# Side-chain swaps in a minibinder against an NB-ARC domain-containing protein

Target, an NB-ARC domain-containing protein from Poaceae: MERFTKEQEYALHFLVSLQQILFLNLSKLQSLPEGLQKHTNLKQLVVVSCPVVRSLPEDGLPKSLQELNVCHCGNAELKQQCEGLVGTIPKIILEL

Starting binder: MLSDEEIEKIAVKYYKKFEKEGRKEKYLFPGLSKRIRKALRKNGLTPSKSGFEDLNEFIEALKQ

Modelled complex:
Amino acid sequence: MERFTKEQEYALHFLVSLQQILFLNLSKLQSLPEGLQKHTNLKQLVVVSCPVVRSLPEDGLPKSLQELNVCHCGNAELKQQCEGLVGTIPKIILEL
Amino acid sequence: MLSDEEIEKIAVKYYKKFEKEGRKEKYLFPGLSKRIRKALRKNGLTPSKSGFEDLNEFIEALKQ
Repeated sequence: MERFTKEQEYALHFLVSLQQILFLNLSKLQSLPEGLQKHTNLKQLVVVSCPVVRSLPEDGLPKSLQELNVCHCGNAELKQQCEGLVGTIPKIILEL
Repeated sequence: MLSDEEIEKIAVKYYKKFEKEGRKEKYLFPGLSKRIRKALRKNGLTPSKSGFEDLNEFIEALKQ
């Protein structure tokens, strides 16, 4: 799976109570789903071993987010974007 | 970089953490592989309804 479909992104919209997401070992995933910024209850976003994800969602991350954990992804642009959020998100974990 | 065994351990760790800290309907693990699902079952973990392993199943449920 290289990206989430519009139906999948639309389905995520209905998960209004979502607090935690884990993207784990998605070797072909190039982008995170858009629309996460609208998930006002989301507390933790965890992305581990997704080596071809290049960026955080373009529309941004929700203000409710308390932890951003991006580990073993390897993409320099993604790492730089996460580093730019230091001070905005209370807890950021970045490991190569 | 990470071995298959390390990936499986991470999956087990986060499923246990999220079930302990969150309500089942409040977490999502999109796109889990067949291998990771098998590892979770070997550890007695069953994904909750809110932890949809396949968003297509969730899409079908919304149409009802």

All structures and effects on binding here are computational predictions, not measurements.

## Design 1

Problem: The starting binder is the first reference. Does L28I, on its strand, gain or lose affinity?

Solution: Neither; predicted affinity is about unchanged. Leucine and isoleucine both only graze target Leu22, and their similar size and hydrophobicity probably make them interchangeable here. The reference stays.

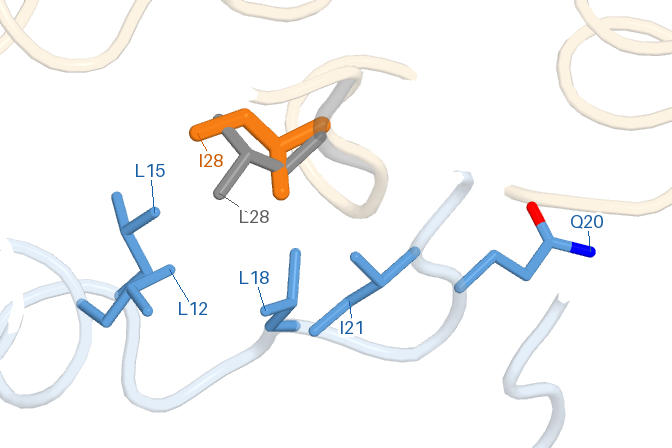
L28I, with the old side chain gray, the new one orange, and target residues including Leu15, Leu18 and Ile21 blue. These views use one predicted model apiece and draw its polar contacts as dashes; the description keeps to bonds found in a majority of the models.

## Design 2

Problem: Does F18N+L28T, in helix 1 and the strand, improve recognition of the target?

Solution: No, predicted recognition worsens. In the reference, binder Phe18 rests against target Gln20; the variant cannot be placed reliably. Both swaps put smaller polar groups where hydrophobic ones were, and either could be responsible.

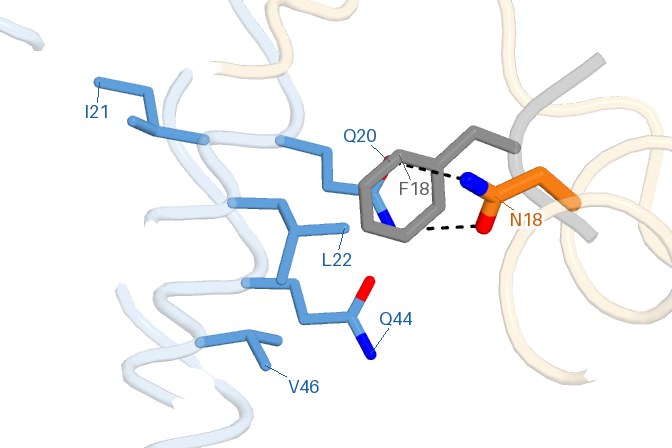
F18N, with target Gln20, Leu22 and Val46.

## Design 3

Problem: Classify binding after Y14Q+I36F, in helices 1 and 2, as increased, decreased or unchanged.

Solution: Decreased, in the prediction. Binder Tyr14 normally lies against target Leu22 and Val46 and hydrogen-bonds to Asn69, while binder Ile36 skims target Leu24. The variant has no dependable bound arrangement. Glutamine lacks the ring's broad packing surface, but this pair does not isolate its effect.

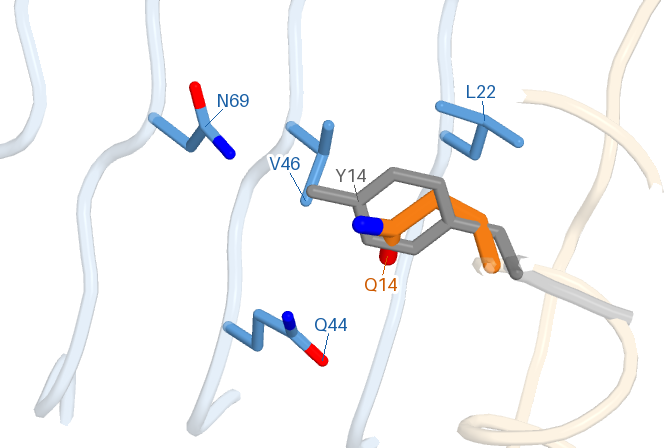
Y14Q, with target Leu22, Val46 and Asn69.

## Design 4

Problem: Does L28N give better affinity than the reference has?

Solution: No, predicted affinity is poorer, and the binder's placement becomes uncertain. Asparagine is close to leucine in size but polar. Since isoleucine is tolerated, position 28 appears to need hydrophobic character, despite its faint contact with target Leu22.

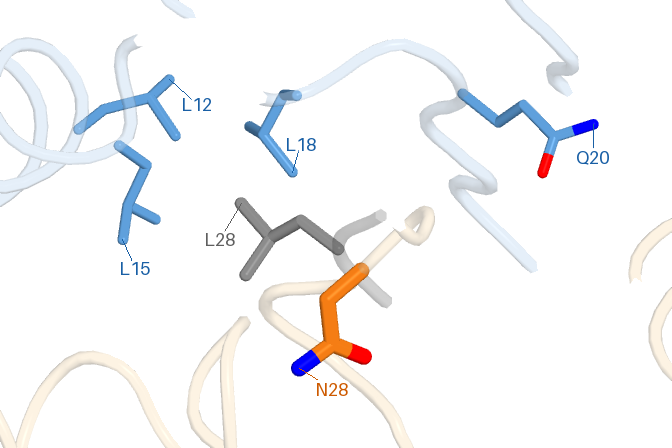
L28N, with target Leu12, Leu15 and Leu18.

## Design 5

Problem: Does the F18L+L28K variant gain or lose affinity?

Solution: It loses a great deal of predicted affinity. No reliable complex emerges to show why. Leucine removes the ring that meets target Gln20, and lysine brings charge to a position that seems to prefer hydrocarbon. Their shares of the loss are unknown.

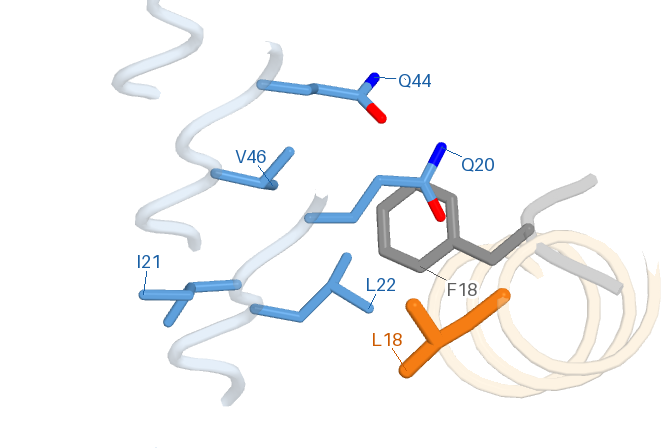
F18L, with target Gln20, Ile21 and Leu22.

## Design 6

Problem: Does L28E+F29A, both on the strand, confer improved recognition?

Solution: No, modelled recognition worsens. Both original residues lightly touch target Leu22, and the variant's position is unresolved. A charge at 28, a missing ring at 29, or both may leave the strand too little hydrophobic surface.

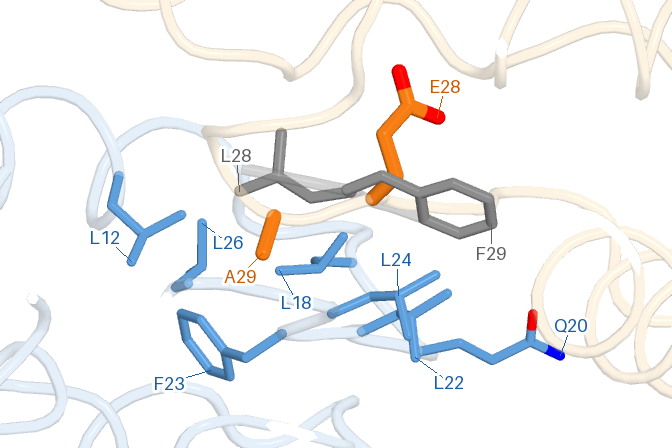
L28E+F29A, with target Leu18, Leu22 and Leu24.

## Design 7

Problem: Classify the effect on binding of K26T+L62I, in the loop before the strand and in helix 3.

Solution: Essentially unchanged, as computed. Binder Lys26 only brushes target Leu18 and Gln20, whereas Thr26 packs against Gln20 and hydrogen-bonds to it. Binder Ile62 reaches target Tyr10, where Leu62 has no steady partner. The extra contacts bring no evident benefit, and neither swap is kept.

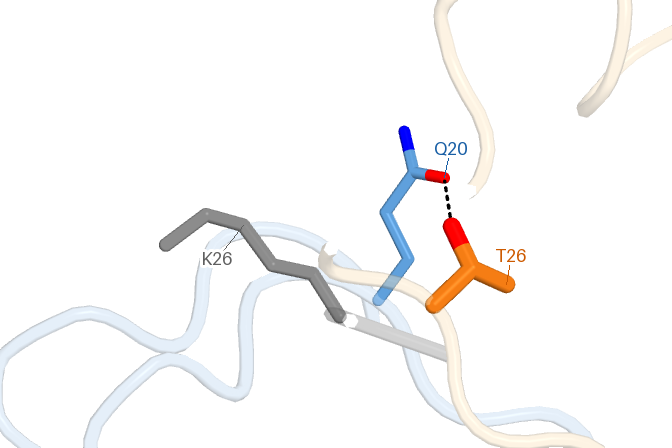
K26T beside target Gln20, with the old binder overlaid on the new pose.

## Design 8

Problem: Does I36F alone give better affinity than the reference has?

Solution: No, poorer affinity is predicted. Binder Ile36 scarcely reaches target Leu24, and the Phe36 variant has no trustworthy placement. The larger ring may crowd the interface or the binder's own core. This swap could therefore explain the loss in design 3, leaving the cost of Y14Q unknown.

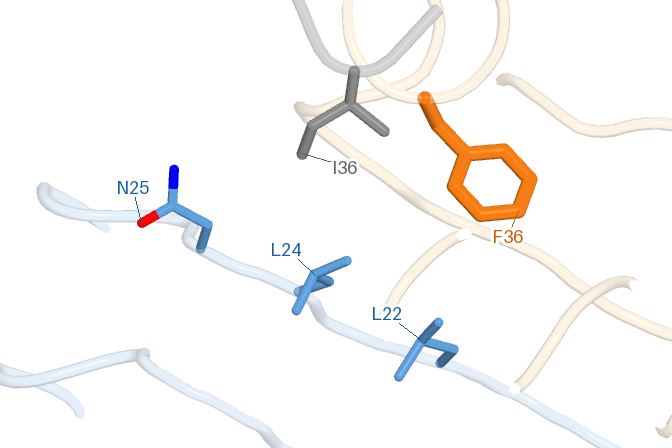
I36F overlaid on the earlier design's pose, with target Leu22, Leu24 and Asn25.

## Design 9

Problem: Does the strand swap P30F gain or lose affinity?

Solution: It gains predicted affinity and becomes the reference. Binder Pro30 merely grazes target Leu26. Phe30 nestles against target Phe4, Ile21 and Phe23, and its backbone hydrogen-bonds to those of Leu22 and Leu24. Proline lacks a backbone NH, so the swap plausibly helps the strands pair while also covering a hydrophobic patch.

Elsewhere, binder Leu28, Phe29 and Leu55 gain packing with target Leu18, Leu24 and Met1, respectively. Binder Phe58 loses target Phe14, and binder Ile59 loses target Ala11.

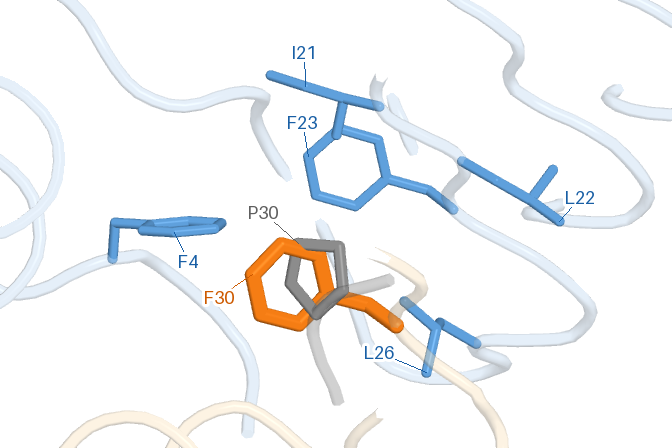
P30F, with target Phe4, Ile21 and Phe23.

## Design 10

Problem: With Phe30 in place, does L28I improve recognition?

Solution: No; predicted recognition is about the same. Position 28 trades target Leu15 for Ile21, keeping Leu18 and its backbone hydrogen bonds with Gln20 and Leu22. This looks like an even hydrophobic exchange. A new salt bridge from binder Lys17 to target Glu67 yields no net gain, and Leu28 stays.

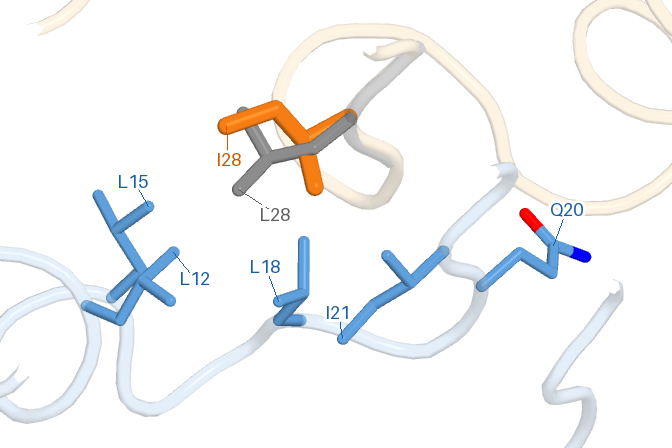
L28I, with target Leu15, Leu18 and Ile21.

## Design 11

Problem: Classify the effect on binding of D54F, in helix 3.

Solution: Increased, by prediction, so this becomes the reference. Binder Asp54 has no lasting target contact, while Phe54 leans on target Leu15. Binder Phe52 also gains target Met1, Phe4 and Leu26, although binder Leu55 loses Met1 and binder Phe58 loses target Leu12 and Leu15. The benefit could come from the ring, the repacking, or removing a charge near hydrophobic surface.

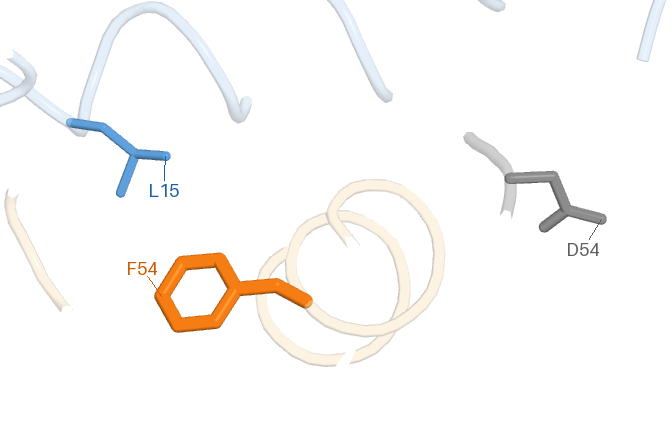
D54F beside target Leu15, with the old binder overlaid on the new pose.

## Design 12

Problem: Does L28I give better affinity than the reference carrying Phe30 and Phe54?

Solution: No, expected affinity is about equal. Isoleucine again exchanges target Leu15 for Ile21 and preserves the backbone pairing, while binder Ile10 picks up target Val48. Either aliphatic side chain seems to serve, and the reference stands.

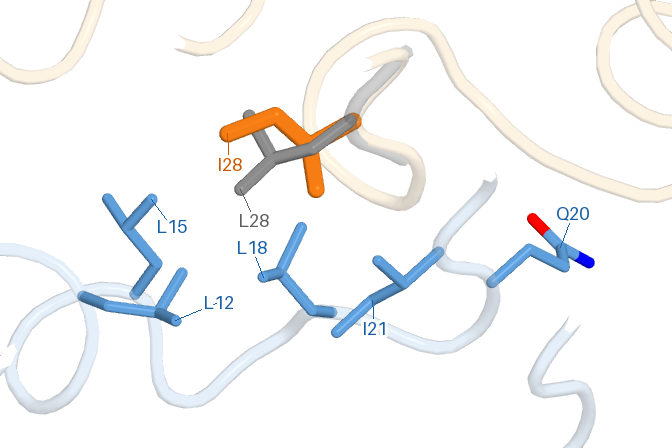
L28I, with target Leu15, Gln20 and Ile21.

## Design 13

Problem: Does L55G+F58Y, both in helix 3, gain or lose affinity?

Solution: Predicted affinity falls sharply. Binder Leu55 fits against target Phe4, Ala11 and Leu12, but Gly55 hardly reaches Ala11. Binder Tyr58 keeps Phe58's contact with target Phe14 but not Ala11, and binder Phe54 loses target Leu15. Glycine probably leaves a gap and loosens the helix, though the added hydroxyl at 58 may also contribute.

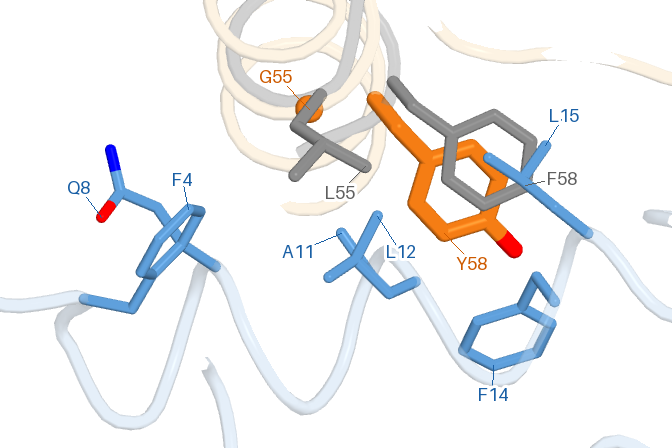
L55G+F58Y, with target Phe4, Ala11, Leu12 and Phe14.

## Design 14

Problem: Does F54Q+A61K, both in helix 3, confer improved recognition?

Solution: Yes, predicted recognition improves, and both swaps enter the reference. The contacts do not explain it: Gln54 gives up the packing on target Leu15, and neither alanine nor lysine at 61 steadily touches the target. Both new residues may suit an exposed helix surface, but neither can be credited alone. The ring at 54 is evidently dispensable here, so design 11 may owe more to removing aspartate.

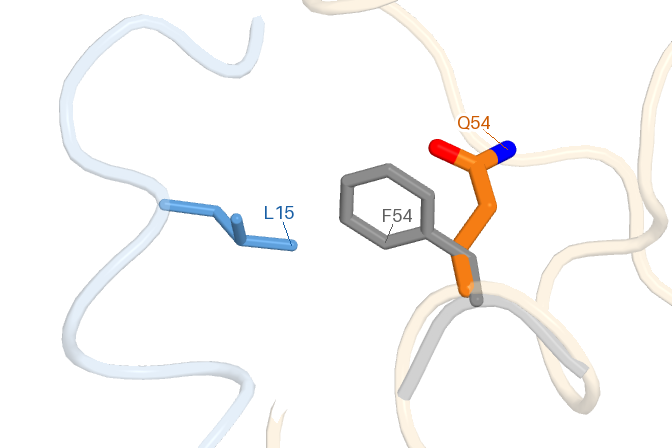
F54Q, with target Leu15.

## Design 15

Problem: Classify the effect on binding of the strand swap F29H.

Solution: Greatly decreased, as modelled. Binder Phe29 covers target Leu22 and Leu24. His29 retains Leu22 and hydrogen-bonds to target Gln20, but lets go of Leu24. Binder Tyr14 also loses Leu22, and binder Lys17 approaches the like-charged target Lys91. The smaller, polar ring apparently suits this leucine surface poorly, even with a hydrogen bond.

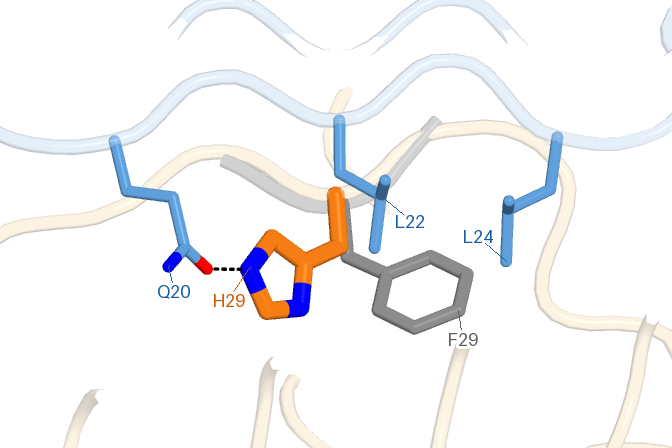
F29H, with target Gln20, Leu22 and Leu24.

## Design 16

Problem: Does L55S, in helix 3, give better affinity than the reference has?

Solution: No, predicted affinity is far poorer. Leucine's packing against target Phe4, Ala11 and Leu12 gives way to glancing contacts with Gln8 and Ala11. Binder Asn56 loses its hydrogen bond to target Gln8, and a new contact between binder Phe18 and target Ile21 does not compensate. As with glycine in design 13, the likely shortfall is hydrophobic bulk at 55.

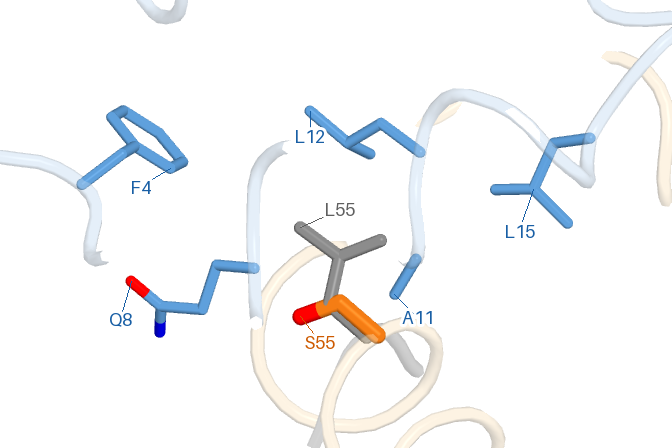
L55S, with target Phe4, Gln8, Ala11 and Leu12.

## What this target wants

The overall best is design 14, which carries P30F+D54Q+A61K relative to the start. It is predicted to bind far better than the starting binder, with a confidently modelled interface.

Final binder: MLSDEEIEKIAVKYYKKFEKEGRKEKYLFFGLSKRIRKALRKNGLTPSKSGFEQLNEFIEKLKQ

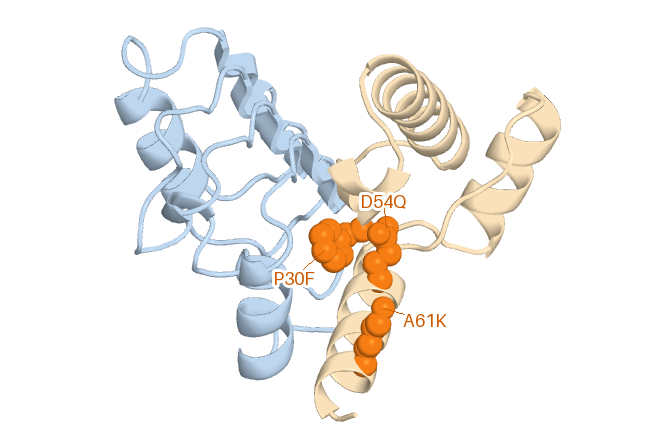
The final complex, with the target pale blue, the binder pale orange, and the side chains of P30F+D54Q+A61K as orange spheres.

The predictions favor a hydrophobic binder strand that pairs with the backbone of target Gln20, Leu22 and Leu24. They prefer leucine or isoleucine at 28, phenylalanine at 29 over target Leu22 and Leu24, and phenylalanine at 30 against target Phe4, Ile21 and Phe23.

In helix 3, they favor Leu55 against target Phe4, Ala11 and Leu12, with binder Phe52, Phe58 and Ile59 packing nearby. Gln54 and Lys61 are favored as a pair, without steady target contacts. In helix 1, the rings of Tyr14 and Phe18 cover target Leu22, although neither is tested alone.

The predictions argue against proline at 30, polar or charged residues at 28, histidine at 29, phenylalanine at 36 and very small residues at 55. Added hydrogen bonds from swapped residues are no guarantee of better predicted binding, especially when hydrophobic packing is lost in exchange.